Antibody substitutions at the surface of a putative quinol monooxygenase

The surface covered by the binder consists of a helical stretch and the neighboring strands near the C-terminus of the target, a putative quinol monooxygenase from Pseudooceanicola. The binder is an antibody Fv. All structures and effects described here are computed predictions of the interface, and none is measured.

Target sequence: MSGKAIVVKFSCTAEQIEEFVKTAIGHAAKVRTEEGCLRCDVLRPDDDPNSVYLYELFKSPEALKEHAAMPYMKDFGAAIQKMVESRHRVDVTLQN

Starting design: VH: QVQLVQSGAEVKKPGSSVKVSCKASGYTFTGYHINWVRQAPGQGLEWMGRVNPYDGDTDYAEKFKKRVTITADKSTSTAYMELSSLRSEDTAVYYCARISDIIDAFAYWGQGTLVTVSS VL: EIVLTQSPDFQSVTPKEKVTITCSANSAVFLMYWYQQKPDQSPKLWVHGNNKLESGVPSRFSGSGSGTDFTLTINSLEAEDAATYYCHHDFDLYNTFGGGTKVEIK

Structure prediction before any mutation:
């Protein structure tokens, strides 16, 4: 079975984008400790300085559900709450 | 434009099952979850669960997970919600919903399907 | 799990007066969404994020809040604003709605 991933776009203000990036990098390090996590990447678009994408790849849909239940997910949500103007998640399946 | 068109009203007896359909058009059906939300008369909105039409994966609210089955048919761009062991408190309007193109909020709603459970 | 508590359940308000609706979560939530629903209609997305109004929503509406406490405000109530308003959270595989606040014109 192919890996299961999410691509999440966050939009921030110019004032908060750098703090958000730092926070997301720390969060991604925690996510990468999960047995079911294959990747957790923090990405900045070249031509949209106030957006960040997270690419999170898991071994299975079950691993993604286990990830969503981790205690630090609430910590991340609380930490970024005042930095983020919007969020959009796309569930994707790795095709190779 | 995105449209979600649901099947018509149903009257059911206690103990039976109901299967409500939600036909999607105006977008790539496999690209978004279809969510199901119900509303009992005079009551609030209650999320029941969702399906990813791409691979059929589901998430169910704890309250419903033993009685609800949510499915999707890619070939007809139609999602289904089946609720079994019906009781009178299952009388409600059942909605399907999809998130916005750009945020994680329900921007698109079906017209609702009234399911009445009575003897 | 996340529980959203709206207050009040019901308000009857004189036209042109301010309406305040609160939504409190039992733990910090990421973003709050608000929906307007009129009788016999599907809900409509109304406010998203902290304070972003959906296209076509009058500027008399505003959203605010952070942490566990969120507010939807109508600065000067108009007749067409009579409806039920729901808060909504979607973050950790759950979609949770508040119990709703019905607003009527006095």
């Amino acid at each position: 079975m192919s890996g299961k991933a999410i691509v999440v776009k966050f939009s921030c203000t110019a004032e908060q984008i750098e703090e958000f990036v730092k926070t997301a990098i720390g969060h991604a390090a925690k996510v990468r400790t999960e047995e079911g996590c294959l990747r957790c990447d923090v990405l900045r678009p070249d031509d949209d300085p106030n957006s960040v994408y997270l690419y999170e790849l898991f071994k299975s849909p079950e691993a993604l559900k286990e990830h969503a239940a981790m205690p630090y997910m609430k910590d991340f949500g609380a930490a970024i709450q005042k930095m983020v103007e919007s969020r959009h998640r796309v569930d994707v399946t790795l095709q190779n | 434009q995105v449209q979600l068109v649901q099947s018509g009203a149903e009257v059911k007896k206690p103990g039976s099952s109901v299967k409500v359909s939600c036909k999607a058009s105006g977008y790539t059906f496999t690209g978004y979850h279809i969510n199901w939300v119900r509303q009992a008369p005079g009551q609030g909105l209650e999320w029941m669960g969702r399906v990813n039409p791409y691979d059929g994966d589901t998430d169910y609210a704890e309250k419903f997970k033993k009685r609800v089955t949510i499915t999707a048919d890619k070939s007809t761009s139609t999602a289904y919600m089946e609720l079994s062991s019906l009781r009178s408190e299952d009388t409600a309007v059942y909605y399907c919903a999809r998130i916005s193109d750009i945020i994680d909020a329900f921007a698109y709603w079906g017209q609702g399907t009234l399911v009445t459970v009575s003897s | 799990e996340i529980v959203l508590t709206q207050s009040p359940d019901f308000q009857s308000v004189t036209p042109k007066e301010k309406v305040t609706i609160t939504c409190s979560a039992n733990s910090a939530v990421f973003l709050m969404y608000w929906y307007q629903q009129k009788p016999d209609q599907s809900p409509k997305l109304w406010v998203h994020g902290n304070n972003k109004l959906e296209s076509g929503v009058p500027s008399r509406f505003s959203g605010s809040g952070s942490g566990t406490d969120f507010t939807l405000t109508i600065n000067s109530l108009e007749a067409e604003d009579a409806a039920t308003y729901y808060c909504h959270h979607d973050f950790d595989l759950y979609n949770t709605f508040g119990g709703g606040t019905k607003v009527e014109i006095k």

Numbering runs sequentially along each chain, not by an antibody scheme. Binder residues are marked heavy or light, and unmarked residues belong to the target. Each variant is built on and compared with the baseline, the best design so far.

The first variant is heavy R50F + heavy D101P + light V29T. Heavy R50 lies near the like-charged R89, while the backbones of heavy D101 and light V29 hydrogen-bond to H88 and Q81, respectively. Upon these substitutions, the complex is predicted to form about as readily. Heavy F50 has no steady contact, and both backbone bonds survive, which may explain the tolerance for new side chains.

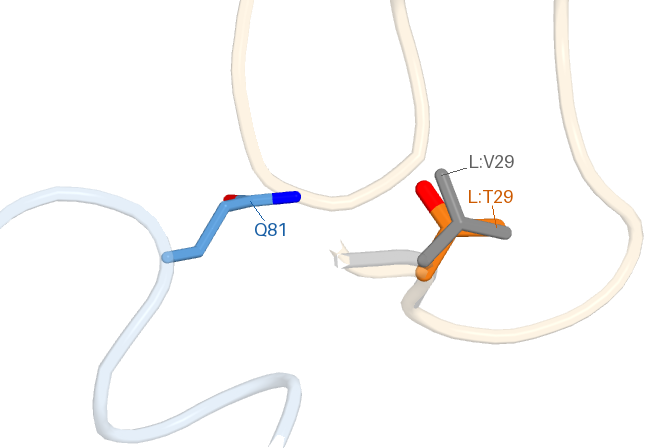
Light V29T beside Q81, with the old side chain gray, the new one orange and target residues blue. Each close-up shows one of several predicted models, with close polar atoms joined by dashes; the discussion ignores those that don't recur across predictions.

In heavy D104T + light F30L, two well-connected residues change. Heavy D104, in CDR-H3, forms a salt bridge with R87 and hydrogen bonds along the R87–R89 strand; light F30, in CDR-L1, packs against F10, I80, V84 and R87. The model estimates that the pair greatly diminishes binding. No reliable pose emerges. Loss of the charge, the aromatic ring or both could be responsible.

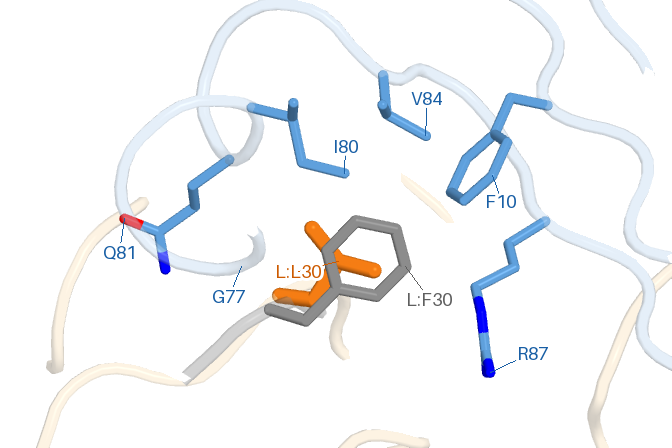
Light F30L with F10, I80, V84 and R87.

Heavy D55E + heavy I102Y + light F30K alters, in order, a salt-bridge partner of K4, a residue grazing R87 and H88, and the same phenylalanine. This binder is predicted to stick far worse than the baseline. Its placement is uncertain, but lysine plausibly suits a largely nonpolar patch beside R87 poorly.

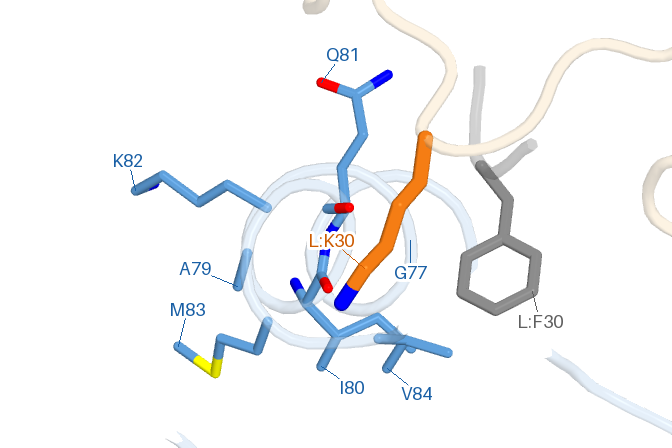
Light F30K overlaid on the baseline pose, near I80, Q81 and V84.

Heavy I103L + light F91W + light L93I involves both CDR3 loops. Heavy I103 brushes S86–H88, light F91 rests on M73, and light L93 lies against K65 and A68. The variant's predicted binding underperforms the baseline. Light W91 reaches M73, F76, G77 and R87, and the heavy L103 backbone bonds to H88. However, light I93 makes only glancing contact and heavy D104 loses its backbone bond to R87, losses that may outweigh the gains.

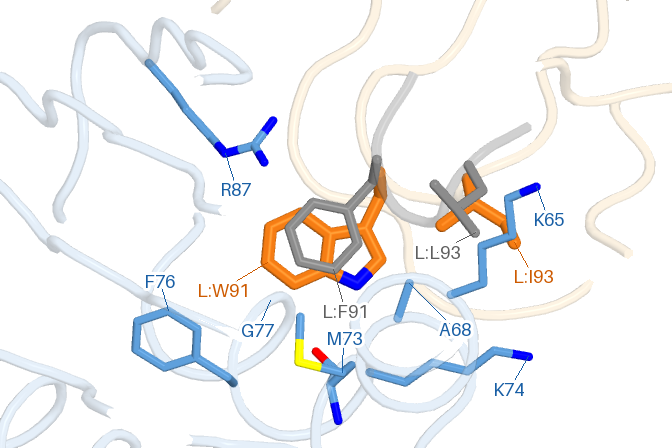
Light F91W + light L93I with K65, A68, M73, F76 and R87.

Heavy I103N changes only the isoleucine at the edge of S86–H88. Upon this substitution, the modelled complex forms more readily, and the variant becomes the baseline. The asparagine barely reaches R87 and H88, and heavy D104 loses a hydrogen bond to H88, so contacts do not explain the gain. A polar residue may better suit this lightly engaged position.

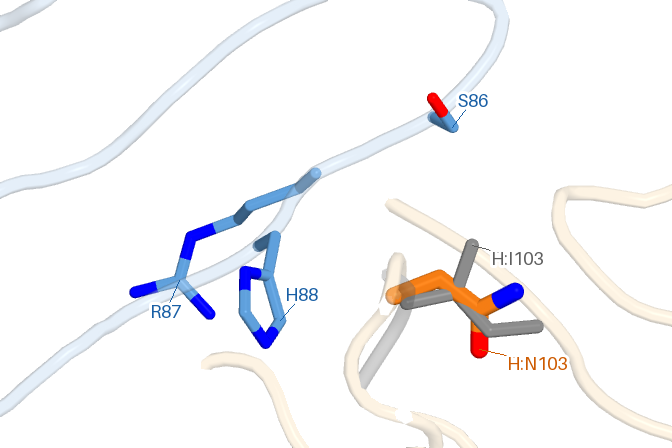
Heavy I103N beside S86, R87 and H88.

Heavy R50N + light S27T + light L93Q replaces the arginine near R89, a serine skimming K74, and the leucine on K65 and A68. The model estimates that binding diminishes. Heavy N50 has no steady partner, light T27 remains marginal, and light Q93 only brushes R89. Lost packing on the helix may cost more than removing the repulsion returns.

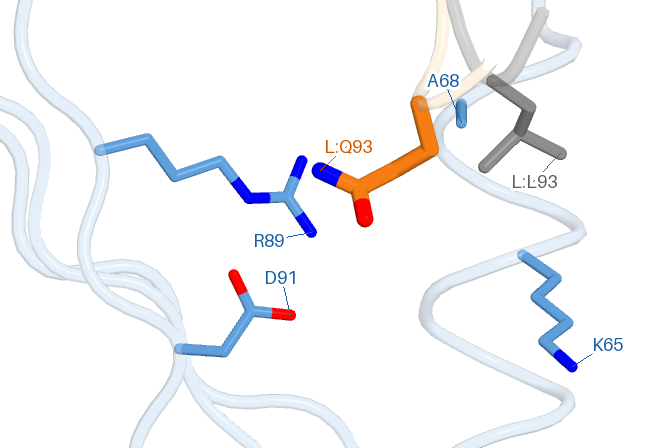
Light L93Q with K65, A68, R89 and D91.

In heavy H33T + heavy I102S, the histidine packs on D91 and the isoleucine grazes R87 and H88. This binder is expected to stick worse than the baseline. Heavy S102 stays peripheral, while heavy T33 loses D91 and light S66 leaves K82. The reduced packing is a possible cause.

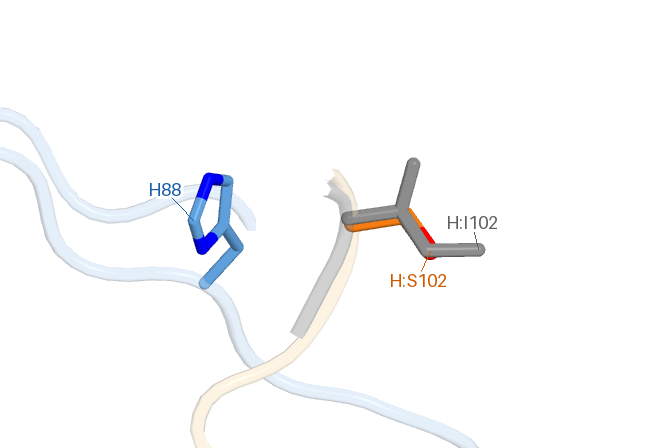
Heavy I102S beside H88.

Heavy I102T + light D90Y + light L93D changes that peripheral isoleucine, an aspartate without steady contacts, and the leucine on K65 and A68. Predicted binding outperforms the baseline, and all three substitutions are carried forward. Light D93 packs on A68 and A69, light Y90 just reaches R87, and light F91 gains packing on R87; heavy T102 remains marginal. CDR-L3 may be better seated, although no single substitution can be credited.

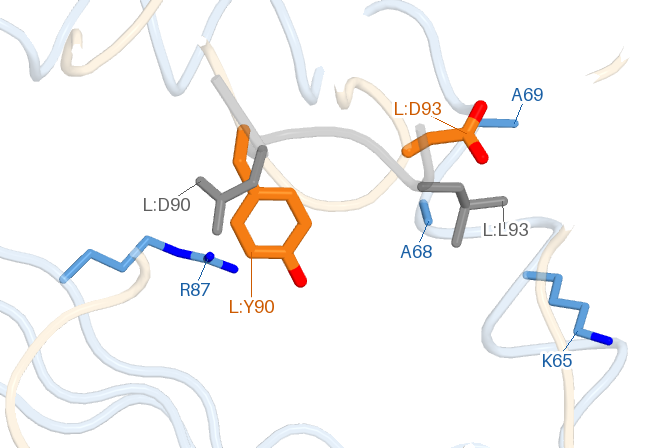
Light L93D + light D90Y with K65, A68, A69 and R87.

Light F30N + light D93Y replaces the ring now lying against F10, G77, I80, Q81, V84 and R87, along with the aspartate on A68 and A69. Upon these changes, the complex is predicted to form far less readily. No dependable pose is found. Asparagine probably cannot cover the nonpolar patch, and tyrosine may also crowd the helix.

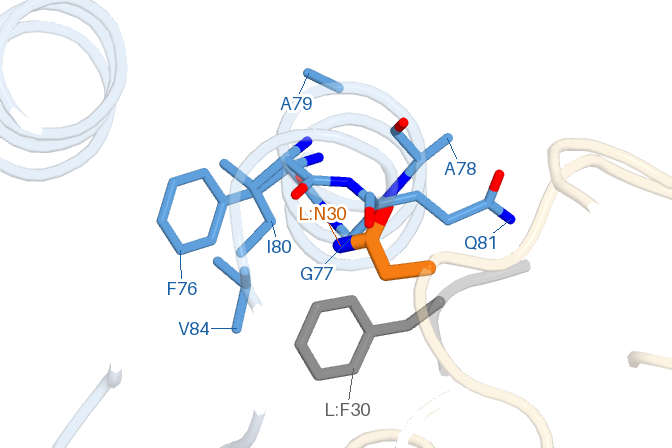
Light F30N overlaid on the baseline pose, near G77, I80, Q81 and V84.

In heavy N52Y + heavy I99Q + light V29Y, heavy N52 brushes K4 and D91, heavy I99 brushes H88 and R89, and light V29 bonds to Q81 through its backbone. The model estimates essentially unchanged binding, so the baseline stands. Heavy Y52 packs on D91 and bonds to its backbone, heavy Q99 bonds to the R89 backbone, and light Y29 adds packing on K74. Why these extra contacts bring no net gain is unclear.

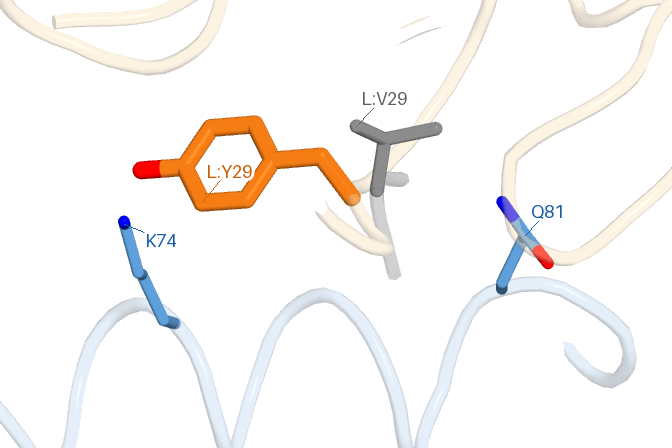
Light V29Y with K74 and Q81.

Heavy N52D + light E54Q changes the asparagine near K4 and D91 and a CDR-L2 glutamate with no steady contact. This binder is predicted to stick worse than the baseline. Heavy D52 gains a salt bridge to K4 but sits near the like-charged D91, perhaps offsetting the benefit. Light-chain contacts with K74, G77 and K82 also disappear.

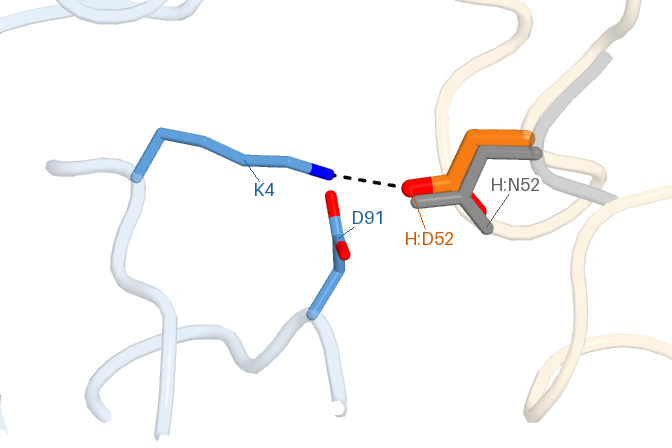
Heavy N52D with K4 and D91.

Heavy N52D + light E54Q + light N95D repeats that pair and adds a substitution at a CDR-L3 asparagine that also lacks steady contacts. Its computed binding outperforms the baseline, and all three are retained. Heavy D52 has the same mixed surroundings, light F91 gains F76, and heavy R50 is no longer close to R89. The comparison with the preceding variant points to light N95D as the difference. Since light D95 has no steady target contact, its effect is presumably indirect, perhaps through loop shape or charge.

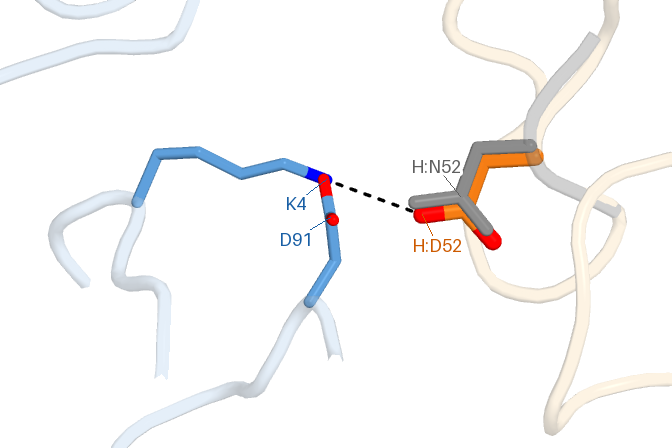
Heavy N52D with K4 and D91, in the variant that includes light N95D.

Heavy D52Y + light N50S replaces the aspartate between K4 and D91 and an asparagine grazing Q81. Upon this pair, the modelled complex forms more readily, giving a new baseline. Heavy Y52 packs on D91 and bonds to its backbone, while heavy H33 gives up that packing. Light S50 has no steady contact, and light K52 gains a salt bridge to E85. Relief of repulsion from D91 may contribute, which would fit the lack of gain when tyrosine replaced a neutral asparagine in an earlier combination.

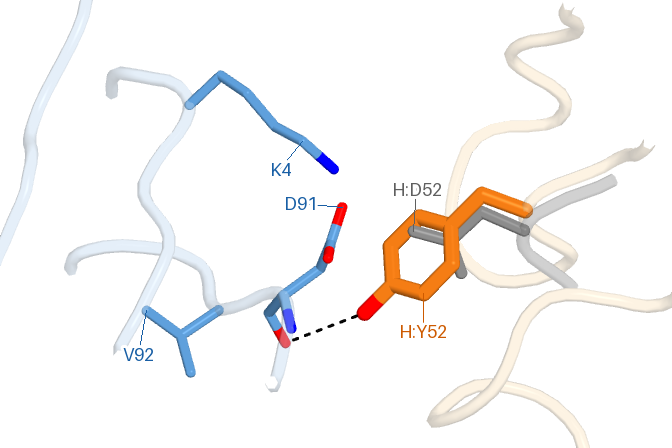
Heavy D52Y with K4, D91 and V92.

Heavy Y54S removes a CDR-H2 ring that packs on T93. The model estimates about the same binding, and the tyrosine stays. Serine scarcely reaches T93, suggesting that this packing contributes little.

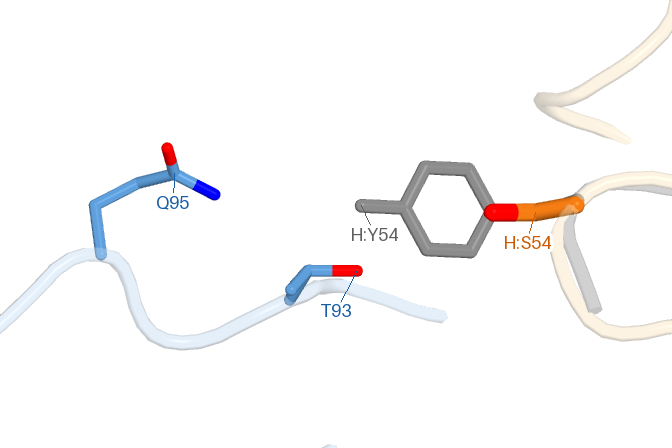
Heavy Y54S with T93 and Q95.

In heavy Y32T + light F91G, the tyrosine only brushes H88, whereas the phenylalanine now packs on M73, F76, G77 and R87. This binder is predicted to stick far worse than the baseline. Neither replacement holds a steady contact, light F30 loses its backbone bond to Q81, and light D92 leaves M73. Removal of the light F91 ring is the likelier cause, given the surface it covered.

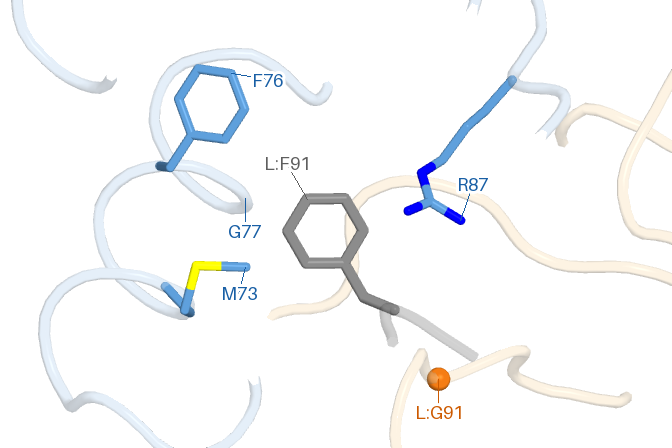
Light F91G with M73, F76, G77 and R87.

Light F30T + light G49A changes the ring on G77, I80, V84 and R87 and a glycine at the edge of E85. Predicted binding falls far below the baseline. Light T30 still packs on G77 and I80 and bonds to the G77 backbone, but loses V84, R87 and the bond to Q81. Light A49 gains S86. Threonine appears too small to span the patch.

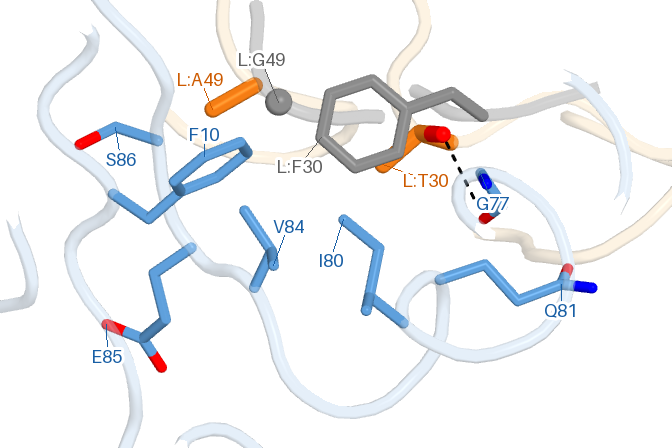
Light F30T + light G49A with G77, I80, V84, E85 and S86.

Heavy D104S + light F30L + light L31I alters the aspartate bound along R87–R89, the same ring, and a leucine resting on S86. Upon these substitutions, the complex is predicted to form far less readily. The model settles on no trustworthy pose. Serine cannot supply the salt bridge, and leucine may not replace the ring's broad face, but the effects cannot be separated.

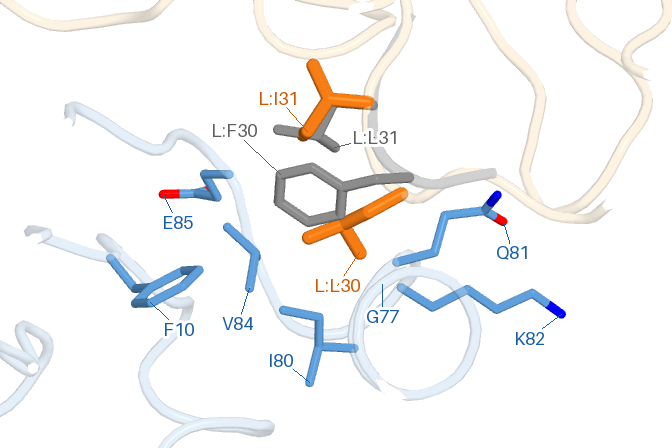
Light F30L + light L31I overlaid on the baseline pose, near I80, V84 and E85.

The best design overall is the baseline established by heavy D52Y + light N50S. Relative to the start, it carries heavy N52Y + I102T + I103N and light N50S + E54Q + D90Y + L93D + N95D. Its predicted binding is far better than that of the starting design, and its interface is modelled with confidence.

Final design: VH: QVQLVQSGAEVKKPGSSVKVSCKASGYTFTGYHINWVRQAPGQGLEWMGRVYPYDGDTDYAEKFKKRVTITADKSTSTAYMELSSLRSEDTAVYYCARISDTNDAFAYWGQGTLVTVSS VL: EIVLTQSPDFQSVTPKEKVTITCSANSAVFLMYWYQQKPDQSPKLWVHGSNKLQSGVPSRFSGSGSGTDFTLTINSLEAEDAATYYCHHYFDDYDTFGGGTKVEIK

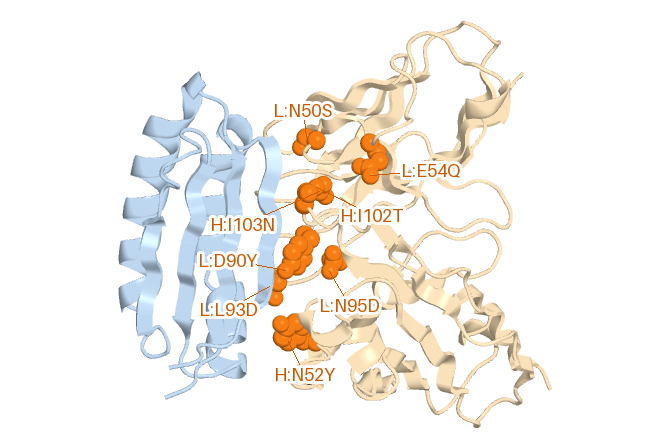
The final complex, with the target pale blue, the binder pale orange and side chains that differ from the start as orange spheres.

For this target, the predictions favor two phenylalanines: light F30 across G77, I80, V84 and R87, and light F91 across M73, F76, G77 and R87. They also favor acidic side chains facing the basic residues, with heavy D104 on R87, light D92 on R87 and R89, and heavy D57 and D59 on K65. Of these aspartates, only heavy D104 is varied, and always together with light F30. Backbone hydrogen bonds to Q81 and H88 complete the core. The preferred combinations place small polar residues at heavy 102 and 103, aspartates at light 93 and 95, and a tyrosine at heavy 52, rather than an acid, against D91.

The changes to avoid are replacing light F30, stripping the ring from light 91 and removing the charge at heavy 104. Every variant that does so fares far worse in the predictions, although each carries other substitutions. Added contacts alone, as with light W91 or light Y29, are no assurance of better predicted binding.